# Mutating a minibinder against an archaeal HEPN domain protein

The target, a HEPN domain-containing protein from Archaea: MWEEIERHLRLAEEELSSAHILLKNNKLRDAISRAYYSMFHAAKALLLTKDIKPRKHSGVVKMFGLYFVTEGFIEELYAKALNKAFVLRSRADYDIYYQPTHEEAEELVESAEAFLDRVKKALEMIKNEGKSP

The starting design, a 94-residue minibinder: DNGMKFVDIDVNVRGKNLQAPILVSKNAIWVMLIDIDDDDEDDGEMIAVTPEERRQLGEPLRELERAMDDPNTTKDEMREAVRKFLEKLFEVRQ

Modelled complex:
Amino acid sequence: MWEEIERHLRLAEEELSSAHILLKNNKLRDAISRAYYSMFHAAKALLLTKDIKPRKHSGVVKMFGLYFVTEGFIEELYAKALNKAFVLRSRADYDIYYQPTHEEAEELVESAEAFLDRVKKALEMIKNEGKSP
Amino acid sequence: DNGMKFVDIDVNVRGKNLQAPILVSKNAIWVMLIDIDDDDEDDGEMIAVTPEERRQLGEPLRELERAMDDPNTTKDEMREAVRKFLEKLFEVRQ
Repeated sequence: MWEEIERHLRLAEEELSSAHILLKNNKLRDAISRAYYSMFHAAKALLLTKDIKPRKHSGVVKMFGLYFVTEGFIEELYAKALNKAFVLRSRADYDIYYQPTHEEAEELVESAEAFLDRVKKALEMIKNEGKSP
Repeated sequence: DNGMKFVDIDVNVRGKNLQAPILVSKNAIWVMLIDIDDDDEDDGEMIAVTPEERRQLGEPLRELERAMDDPNTTKDEMREAVRKFLEKLFEVRQ
């Protein structure tokens, strides 16, 4: 469990690093996609503390809100950030006419950074207290 | 994509409790539907609203856009605007 959690956190960090590089190089659709995948892996890492393993992206988004935000363990703004990231990534992947602004991409990358920091904090709390959220 | 607006609020539509993140811009409307009461982990839906569907949405879309633009809109007012919008969207897509 904790080995798999740490692998997801490593992937989340790698995706966030890629998102920053892509943003700096004005590759805005790609930066949005990488920012989302950073958040996606961070959310999966947290869901593993409850042995929840959704097969679809929408499942990860749904279960994160259900199991960590509804019960008050994580602030609601983080579930909303993940939802927005998923919608933006979906648009970036399927809308060939979507041209995100630098501000849109930058906001999402910053949101992904804050999301990852929050998830790391939550995981540290769970590990140190020996309880599931 | 200047003028993009985003709302994410829980609503009850046709007896279902839904989480419905909605993106509205000049050129696009995207709606994510999550049935909060369903225990199926994989039962989410993403809708890219077509231009034809958008033209058919009428007053519910305009009401939603006004609610999103007004900083004084309450949560209850936003929820009702979203509910009416989703009712119309489901009707149009049938």

The site on the target was mostly helical. Its hydrophobic patch of Phe86, Val87 and Leu88 lay among polar and charged residues, including Lys80, Asn83, Lys84, Ser90, Arg91 and Glu104. The binder covered this surface mainly with strand residues, among them Phe6, Leu23, Trp30, Met32 and Met46, while an acidic binder loop ran past the target's Arg55, Lys56 and Lys62.

All structures and binding outcomes here were computed, and none was measured in an experiment. Each step mutated the running best, which at first was the starting design.

## Step 1: S25D

Ser25, on the binder's second strand, only grazed the target's Arg91. The model suggested that S25D left affinity higher than before, and the mutation was carried forward.

Asp25 formed a salt bridge with Arg91, and binder Leu23 gained contact with target Leu88. Placing a negative charge beside the arginine was the likely benefit.

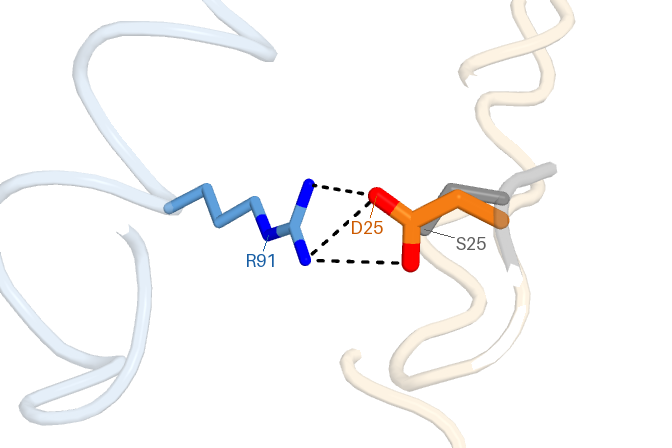
S25D beside target Arg91, with the old side chain in gray, the new one in orange and the target residue in blue. Throughout, dashed lines are the polar contacts of just the one model drawn; the description keeps to bonds found in a majority of the models.

## Step 2: G44Y+M46A

The binder's loop residue Gly44 brushed target Ser58, while Met46, on the fourth strand, rested against target Phe86, Val87 and Ser90. Once G44Y+M46A was made, the predicted interaction was severely undermined, and the pair was dropped.

The binder could no longer be placed reliably on the target. Alanine may have uncovered the hydrophobic patch, or tyrosine may have crowded the loop.

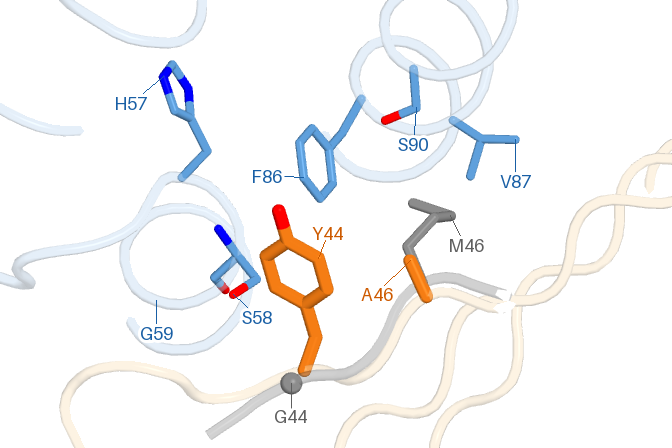
G44Y+M46A overlaid on the earlier design's pose, near target Ser58, Phe86, Val87 and Ser90.

## Step 3: M4R+E41D

Both positions sat in binder loops, Met4 against target Leu88 and Glu104, and Glu41 against target Met63. Introducing M4R+E41D was predicted to lower binding sharply, so the running best stood.

There was no trustworthy complex to inspect. A charged arginine could have been a poor neighbor for Leu88, but this step alone could not separate the mutations.

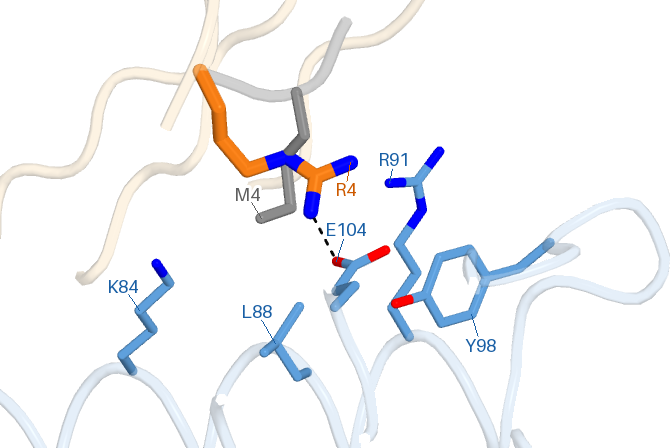
M4R among target Lys84, Leu88, Arg91, Tyr98 and Glu104.

## Step 4: D10Y+P21S

Asp10, on the binder's first strand, had no lasting contact with the target, and Pro21, on the second, leaned on target Asn83. With D10Y+P21S in place, the modelled binder appeared to outbind the running best by a wide margin. Both mutations were kept.

The new side chains made only light contact, Tyr10 with target Gly65, Leu66 and Thr70, and Ser21 with target Asn83 and Val87. Around them, binder Phe6 and Met32 settled against Asn83 and binder Gln19 hydrogen-bonded to it, though some contacts with target Val61, Lys62 and Met63 were lost. Proline lacks the backbone NH used in strand pairing, so replacing it may have let the sheet sit better, but either mutation could have been responsible.

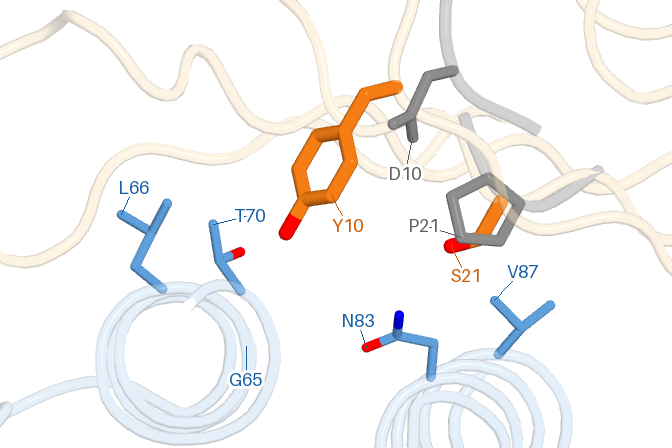
D10Y+P21S with target Gly65, Leu66, Thr70, Asn83 and Val87.

## Step 5: D25S

The binder's Asp25 was paired with target Arg91, but also lay near the negative charge of target Glu104. Here is what D25S did to this binder: it lowered predicted affinity. Aspartate stayed.

Serine hardly reached Arg91, and binder Glu41 also lost a salt bridge to target Arg55. The attraction to Arg91 apparently outweighed any repulsion from Glu104.

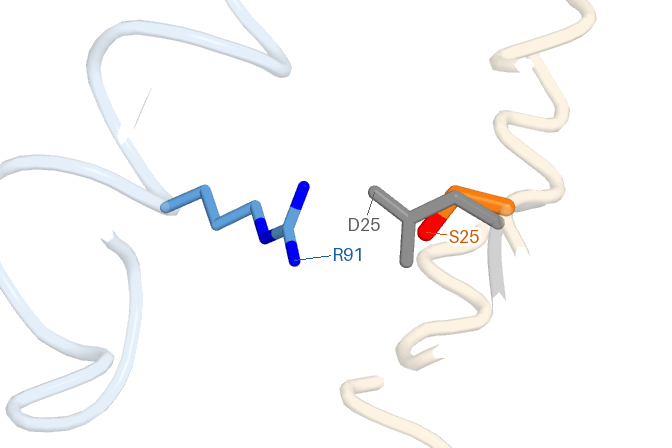
D25S next to target Arg91.

## Step 6: M4L+G44E

Binder Met4 lay against target Leu88 and Glu104, and binder Gly44 skimmed target Ser58. The model suggested that M4L+G44E left affinity lower than before, and neither was kept.

Glu44 gained a hydrogen bond to Ser58, but Leu4 rested only on Glu104, and binder Met46 lost target Val87. Branched leucine may lack methionine's reach, or the loop may have missed glycine's flexibility.

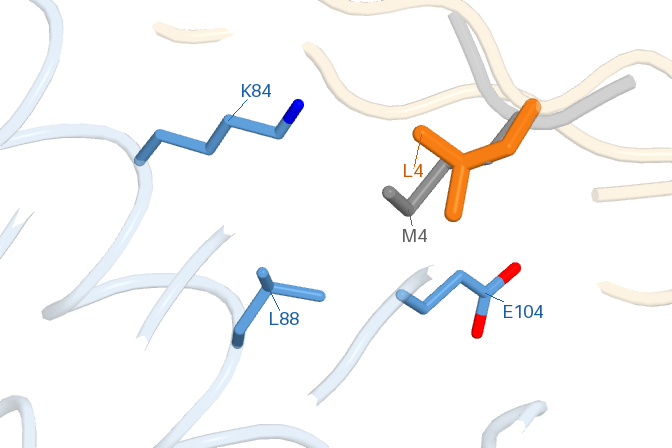
M4L with target Lys84, Leu88 and Glu104.

## Step 7: W30Y

Trp30, on the binder's third strand, covered target Ser90 and Arg91. Once W30Y was made, the computed interaction was greatly weakened, so tryptophan remained.

Tyr30 still met Arg91 and hydrogen-bonded to target Asp95, but it left Ser90, and binder Met46 came away from target Phe86. The broad indole ring probably provided a fit that a smaller ring could not, even with an added hydrogen bond.

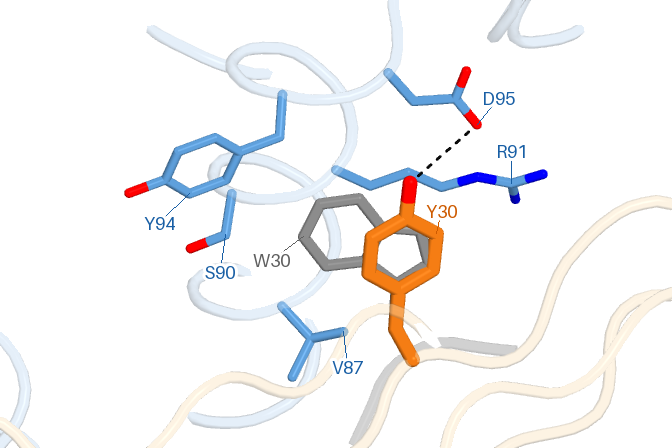
W30Y among target Val87, Ser90, Arg91, Tyr94 and Asp95.

## Step 8: E41D

In the binder's acidic loop, Glu41 now touched target Pro54 and formed a salt bridge with target Arg55. Introducing E41D was predicted to leave binding essentially intact, and the running best was retained.

Asp41 stayed against both residues, trading the salt bridge for hydrogen bonds to the backbone of target Arg55 and Lys56. This apparently even exchange pointed to M4R as the likelier problem in step 3, although the background had since changed.

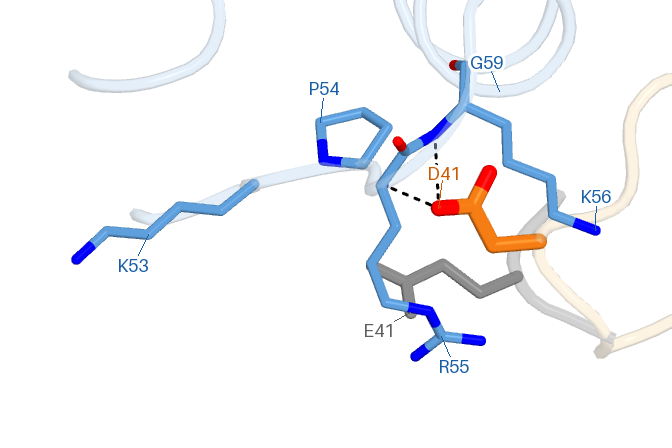
E41D near target Pro54, Arg55 and Lys56.

## Step 9: M4E+W30F

The binder's Met4 contacted target Leu88 and Glu104, and its Trp30 lay over target Ser90 and Arg91. With M4E+W30F in place, the binder appeared to fall far short of the running best in predicted affinity. The pair was discarded.

Glu4 made a salt bridge with target Lys84 but brought a like charge near Glu104. Phe30 touched target Val87 and Arg91 while missing Ser90, as tyrosine had. Both changes plausibly carried a cost.

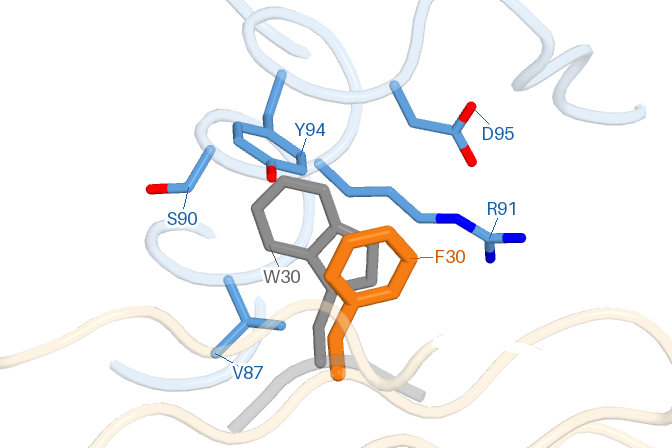
W30F with target Val87, Ser90 and Arg91.

## Step 10: M4N+Y10H

Binder Met4 sat against target Leu88 and Glu104, while binder Tyr10 lightly met target Gly65, Leu66 and Thr70. The computed effect of M4N+Y10H was to lower affinity, and both were left behind.

Asn4 hydrogen-bonded to Glu104 but gave up Leu88, and His10 made no consistent contact. Smaller, more polar side chains probably buried less of the target's nonpolar surface, though the share of each was unclear.

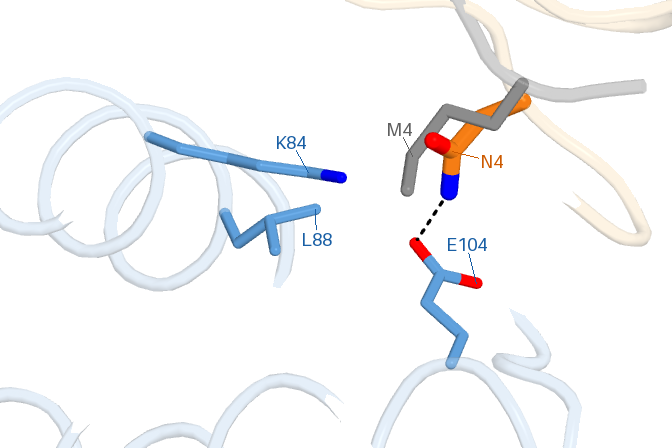
M4N near target Lys84, Leu88 and Glu104.

## Step 11: D38A

Asp38, in the binder's acidic loop, hydrogen-bonded through its backbone to target Lys62. The model suggested that D38A raised affinity, and this variant became the running best.

Ala38 kept that bond, which needed no carboxylate. Binder Met4 shifted from target Leu88 to Lys84, and binder Glu41 drew away from target Arg55. These contacts did not explain the gain; reduced repulsion within the acidic loop was one possibility.

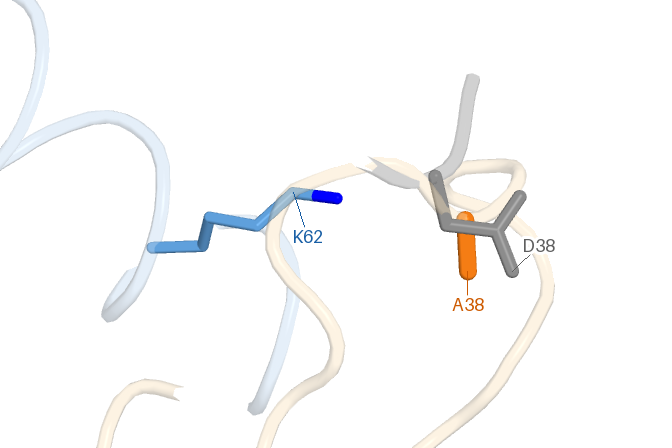
D38A beside target Lys62.

## Step 12: D25E+E41R

Binder Asp25 held its salt bridge with target Arg91, and binder Glu41 made a backbone hydrogen bond to target Lys56. Once D25E+E41R was made, the predicted interaction was undermined, and the pair was set aside.

Both contacts survived, leaving no obvious cause. Arg41 may have been unwelcome near the target's basic loop, or the longer Glu25 may have been costlier to hold in place.

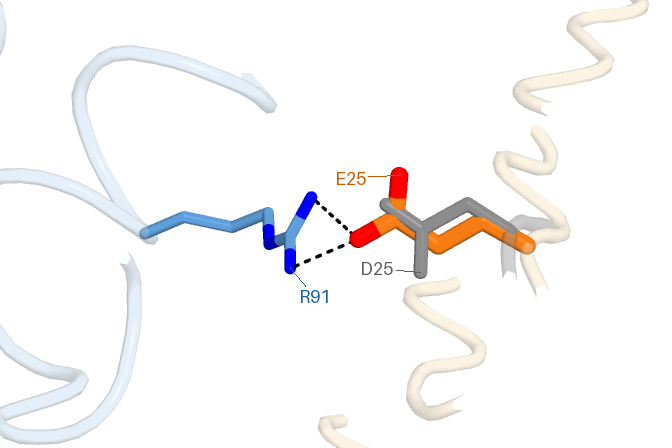
D25E with target Arg91.

## Step 13: M4R+M46T

The binder's Met4 now rested on target Lys84 and Glu104, and its Met46 on target Phe86, Val87 and Ser90. Introducing M4R+M46T lowered modelled binding steeply, so both methionines stayed.

Arg4 paired with Glu104 but approached the positive charge of target Arg91. Thr46 kept only a faint contact with Ser90. Shortening residue 46 probably exposed the hydrophobic patch, although Arg4 was also a suspect.

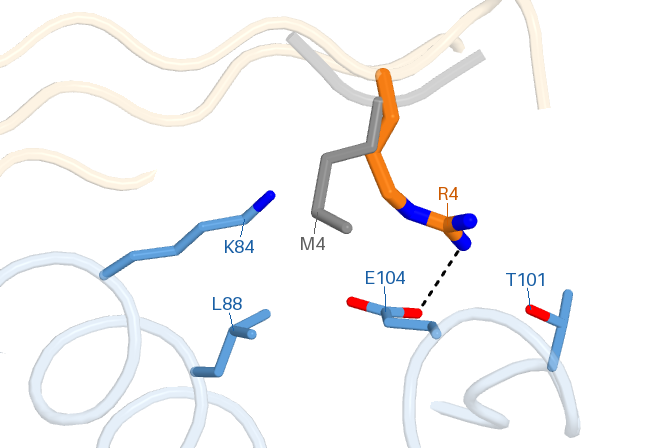
M4R with target Lys84, Leu88, Thr101 and Glu104.

## Step 14: D25S

Binder Asp25, still bridged to target Arg91, was changed to serine again, now with Ala38 present. With D25S in place, the binder was predicted to underperform the running best, which kept its aspartate.

Ser25 scarcely met Arg91. Binder Asn2 also lost a hydrogen bond to target Glu104, and binder Met32 slipped off target Val87. The salt bridge seemed to matter in this background too.

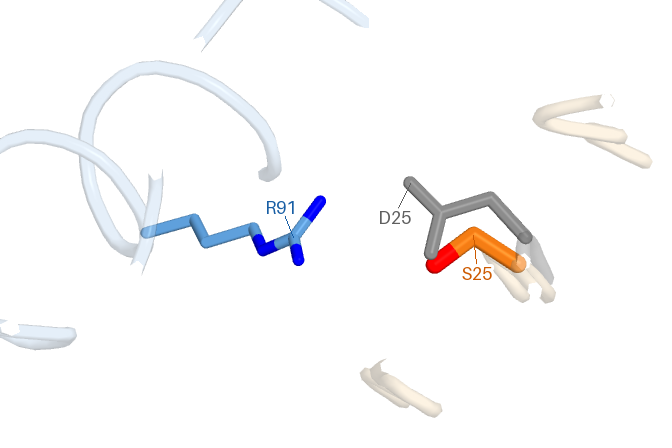
D25S alongside target Arg91.

## Step 15: Y10W+M32G

Binder Tyr10 grazed target Gly65, Leu66 and Thr70, while Met32, on the binder's third strand, pressed against target Asn83, Phe86 and Val87. Here is what Y10W+M32G did: it cut predicted affinity drastically. Neither mutation was adopted.

Trp10 sat more firmly on Leu66 and Thr70, but Gly32 lost touch with the target. Glycine probably left a cavity and loosened the strand, which could have masked any benefit from tryptophan.

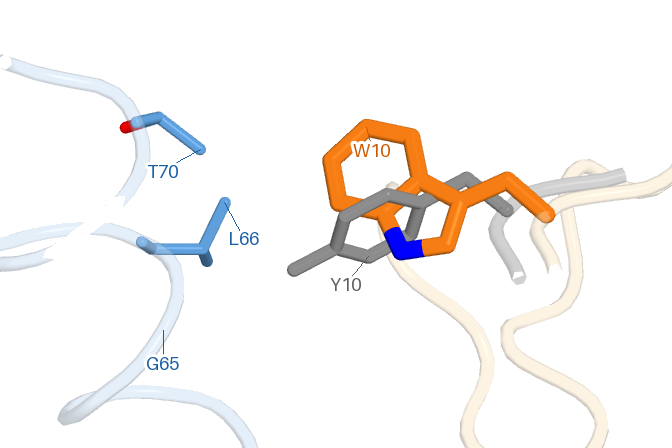
Y10W near target Gly65, Leu66 and Thr70.

## Step 16: D8Y+V24I

Asp8, on the binder's first strand, touched target Lys80 and hydrogen-bonded to target Asn83. Val24, on its second strand, made no regular contact with the target. The model suggested that D8Y+V24I left affinity higher than before, and both were carried forward.

Tyr8 lay along target Glu76, Ala79, Lys80 and Asn83, and binder Ser21 now hydrogen-bonded to Asn83. The binder's Tyr10 and Met4 settled on target Leu66 and Leu88, respectively. Wider coverage of the helix was a plausible reason, though Ile24, still clear of the target, may have helped within the binder.

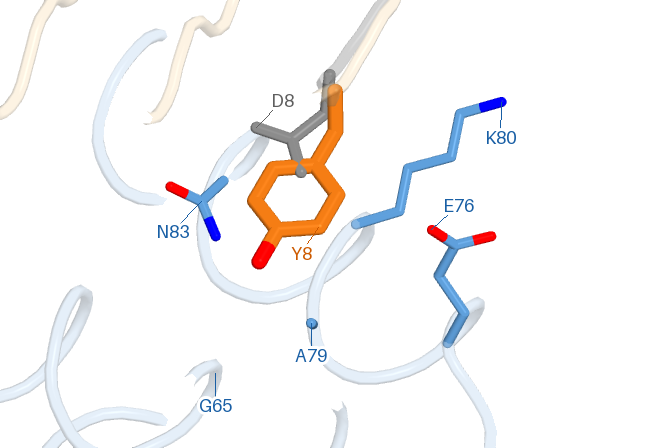
D8Y with target Glu76, Ala79, Lys80 and Asn83.

## Step 17: D39E

The binder's loop residue Asp39 made glancing contact with target Lys62. Once D39E was made, the computed interaction was roughly preserved, and the running best did not change.

Glu39 found no stable partner on the target, suggesting that this side chain contributed little. Binder Gln19 lost its hydrogen bond to target Asn83 without evident cost.

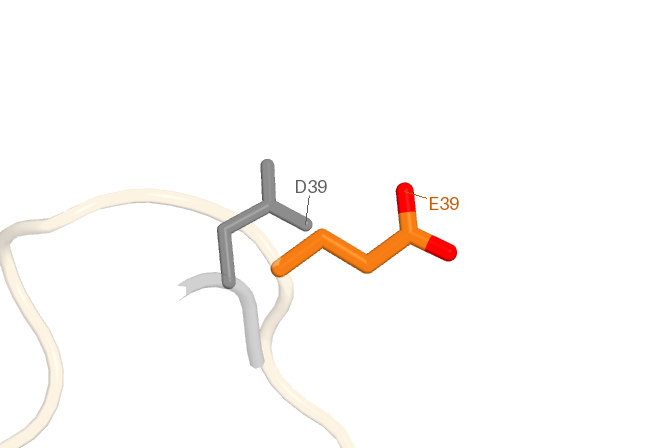
D39E, with no target residue near enough to be drawn.

## Step 18: Q19E

Gln19, on the binder's second strand, hydrogen-bonded to target Asn83. Introducing Q19E left predicted binding about where it was, and glutamine was retained.

Glu19 merely brushed target Val61, Lys62 and Asn83, and binder Tyr10 eased off target Leu66. The hydrogen bond looked dispensable, perhaps because other binder residues already engaged Asn83.

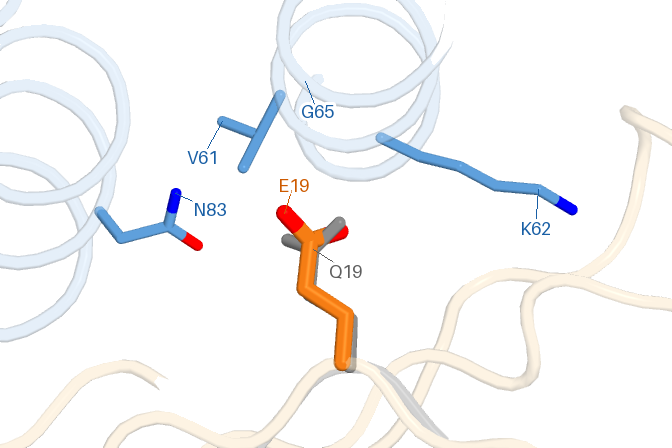
Q19E among target Val61, Lys62, Gly65 and Asn83.

## Step 19: D25Y

Binder Asp25 remained paired with target Arg91 and close to target Glu104. With D25Y in place, the modelled binder appeared to underperform the running best, and the mutation was rejected.

Tyr25 only skimmed those residues, while binder Phe6 lost target Val87 and binder Tyr8 lost target Glu76. As with serine, a neutral side chain apparently could not make up for the salt bridge.

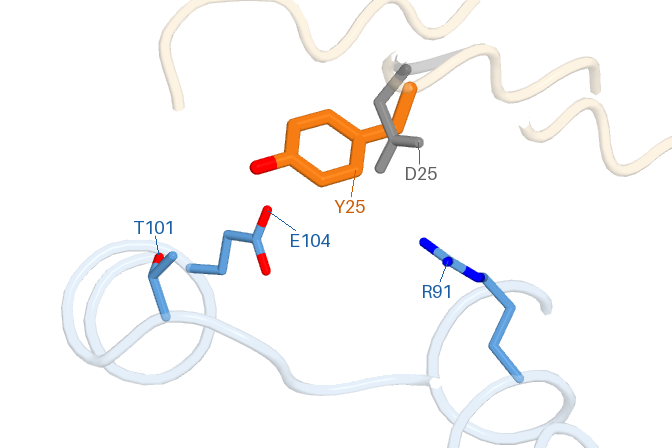
D25Y near target Arg91, Thr101 and Glu104.

## The resulting design

The best design overall carried D8Y+D10Y+P21S+V24I+S25D+D38A. It was predicted to bind far better than the start, with a confidently modelled interface.

Its sequence: DNGMKFVYIYVNVRGKNLQASILIDKNAIWVMLIDIDADDEDDGEMIAVTPEERRQLGEPLRELERAMDDPNTTKDEMREAVRKFLEKLFEVRQ

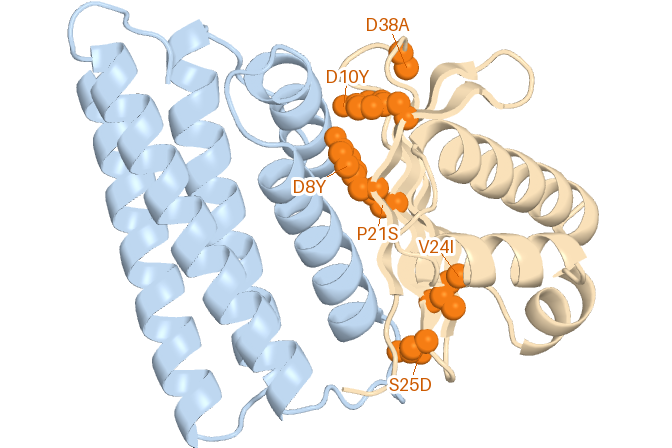
The whole final complex, with the target in pale blue, the binder in pale orange and the side chains that differ from the start as orange spheres.

## What this target wants from a binder

The predictions favored large hydrophobic side chains over the target's Phe86, Val87, Ser90 and Arg91. The clearest case was binder Trp30, where even tyrosine was a poor substitute. The binder's Met32 and Met46 covered the same patch, Phe6 and Leu23 adjoined it, and Met4 reached target Leu88. Every variant that replaced one of these methionines fared worse, though each also carried a second mutation.

Around that core, the predictions favored aspartate at binder position 25, opposite target Arg91. They also favored tyrosines at binder positions 8 and 10, lying along target Glu76 to Asn83 and against target Leu66 and Thr70, respectively. Those gains were shared with V24I and P21S, the latter eventually supplying a hydrogen bond to Asn83.

The binder's acidic loop was more forgiving. Alanine was preferred to aspartate at position 38, where the backbone made the contact, and swapping one acid for the other at 39 or 41 mattered little.

The changes to avoid, by these predictions, were shrinking the hydrophobic side chains, removing the charge at binder position 25, and probably putting polar or charged residues at binder position 4. A new hydrogen bond or salt bridge did not compensate in variants that gave up packing over the target's hydrophobic patch.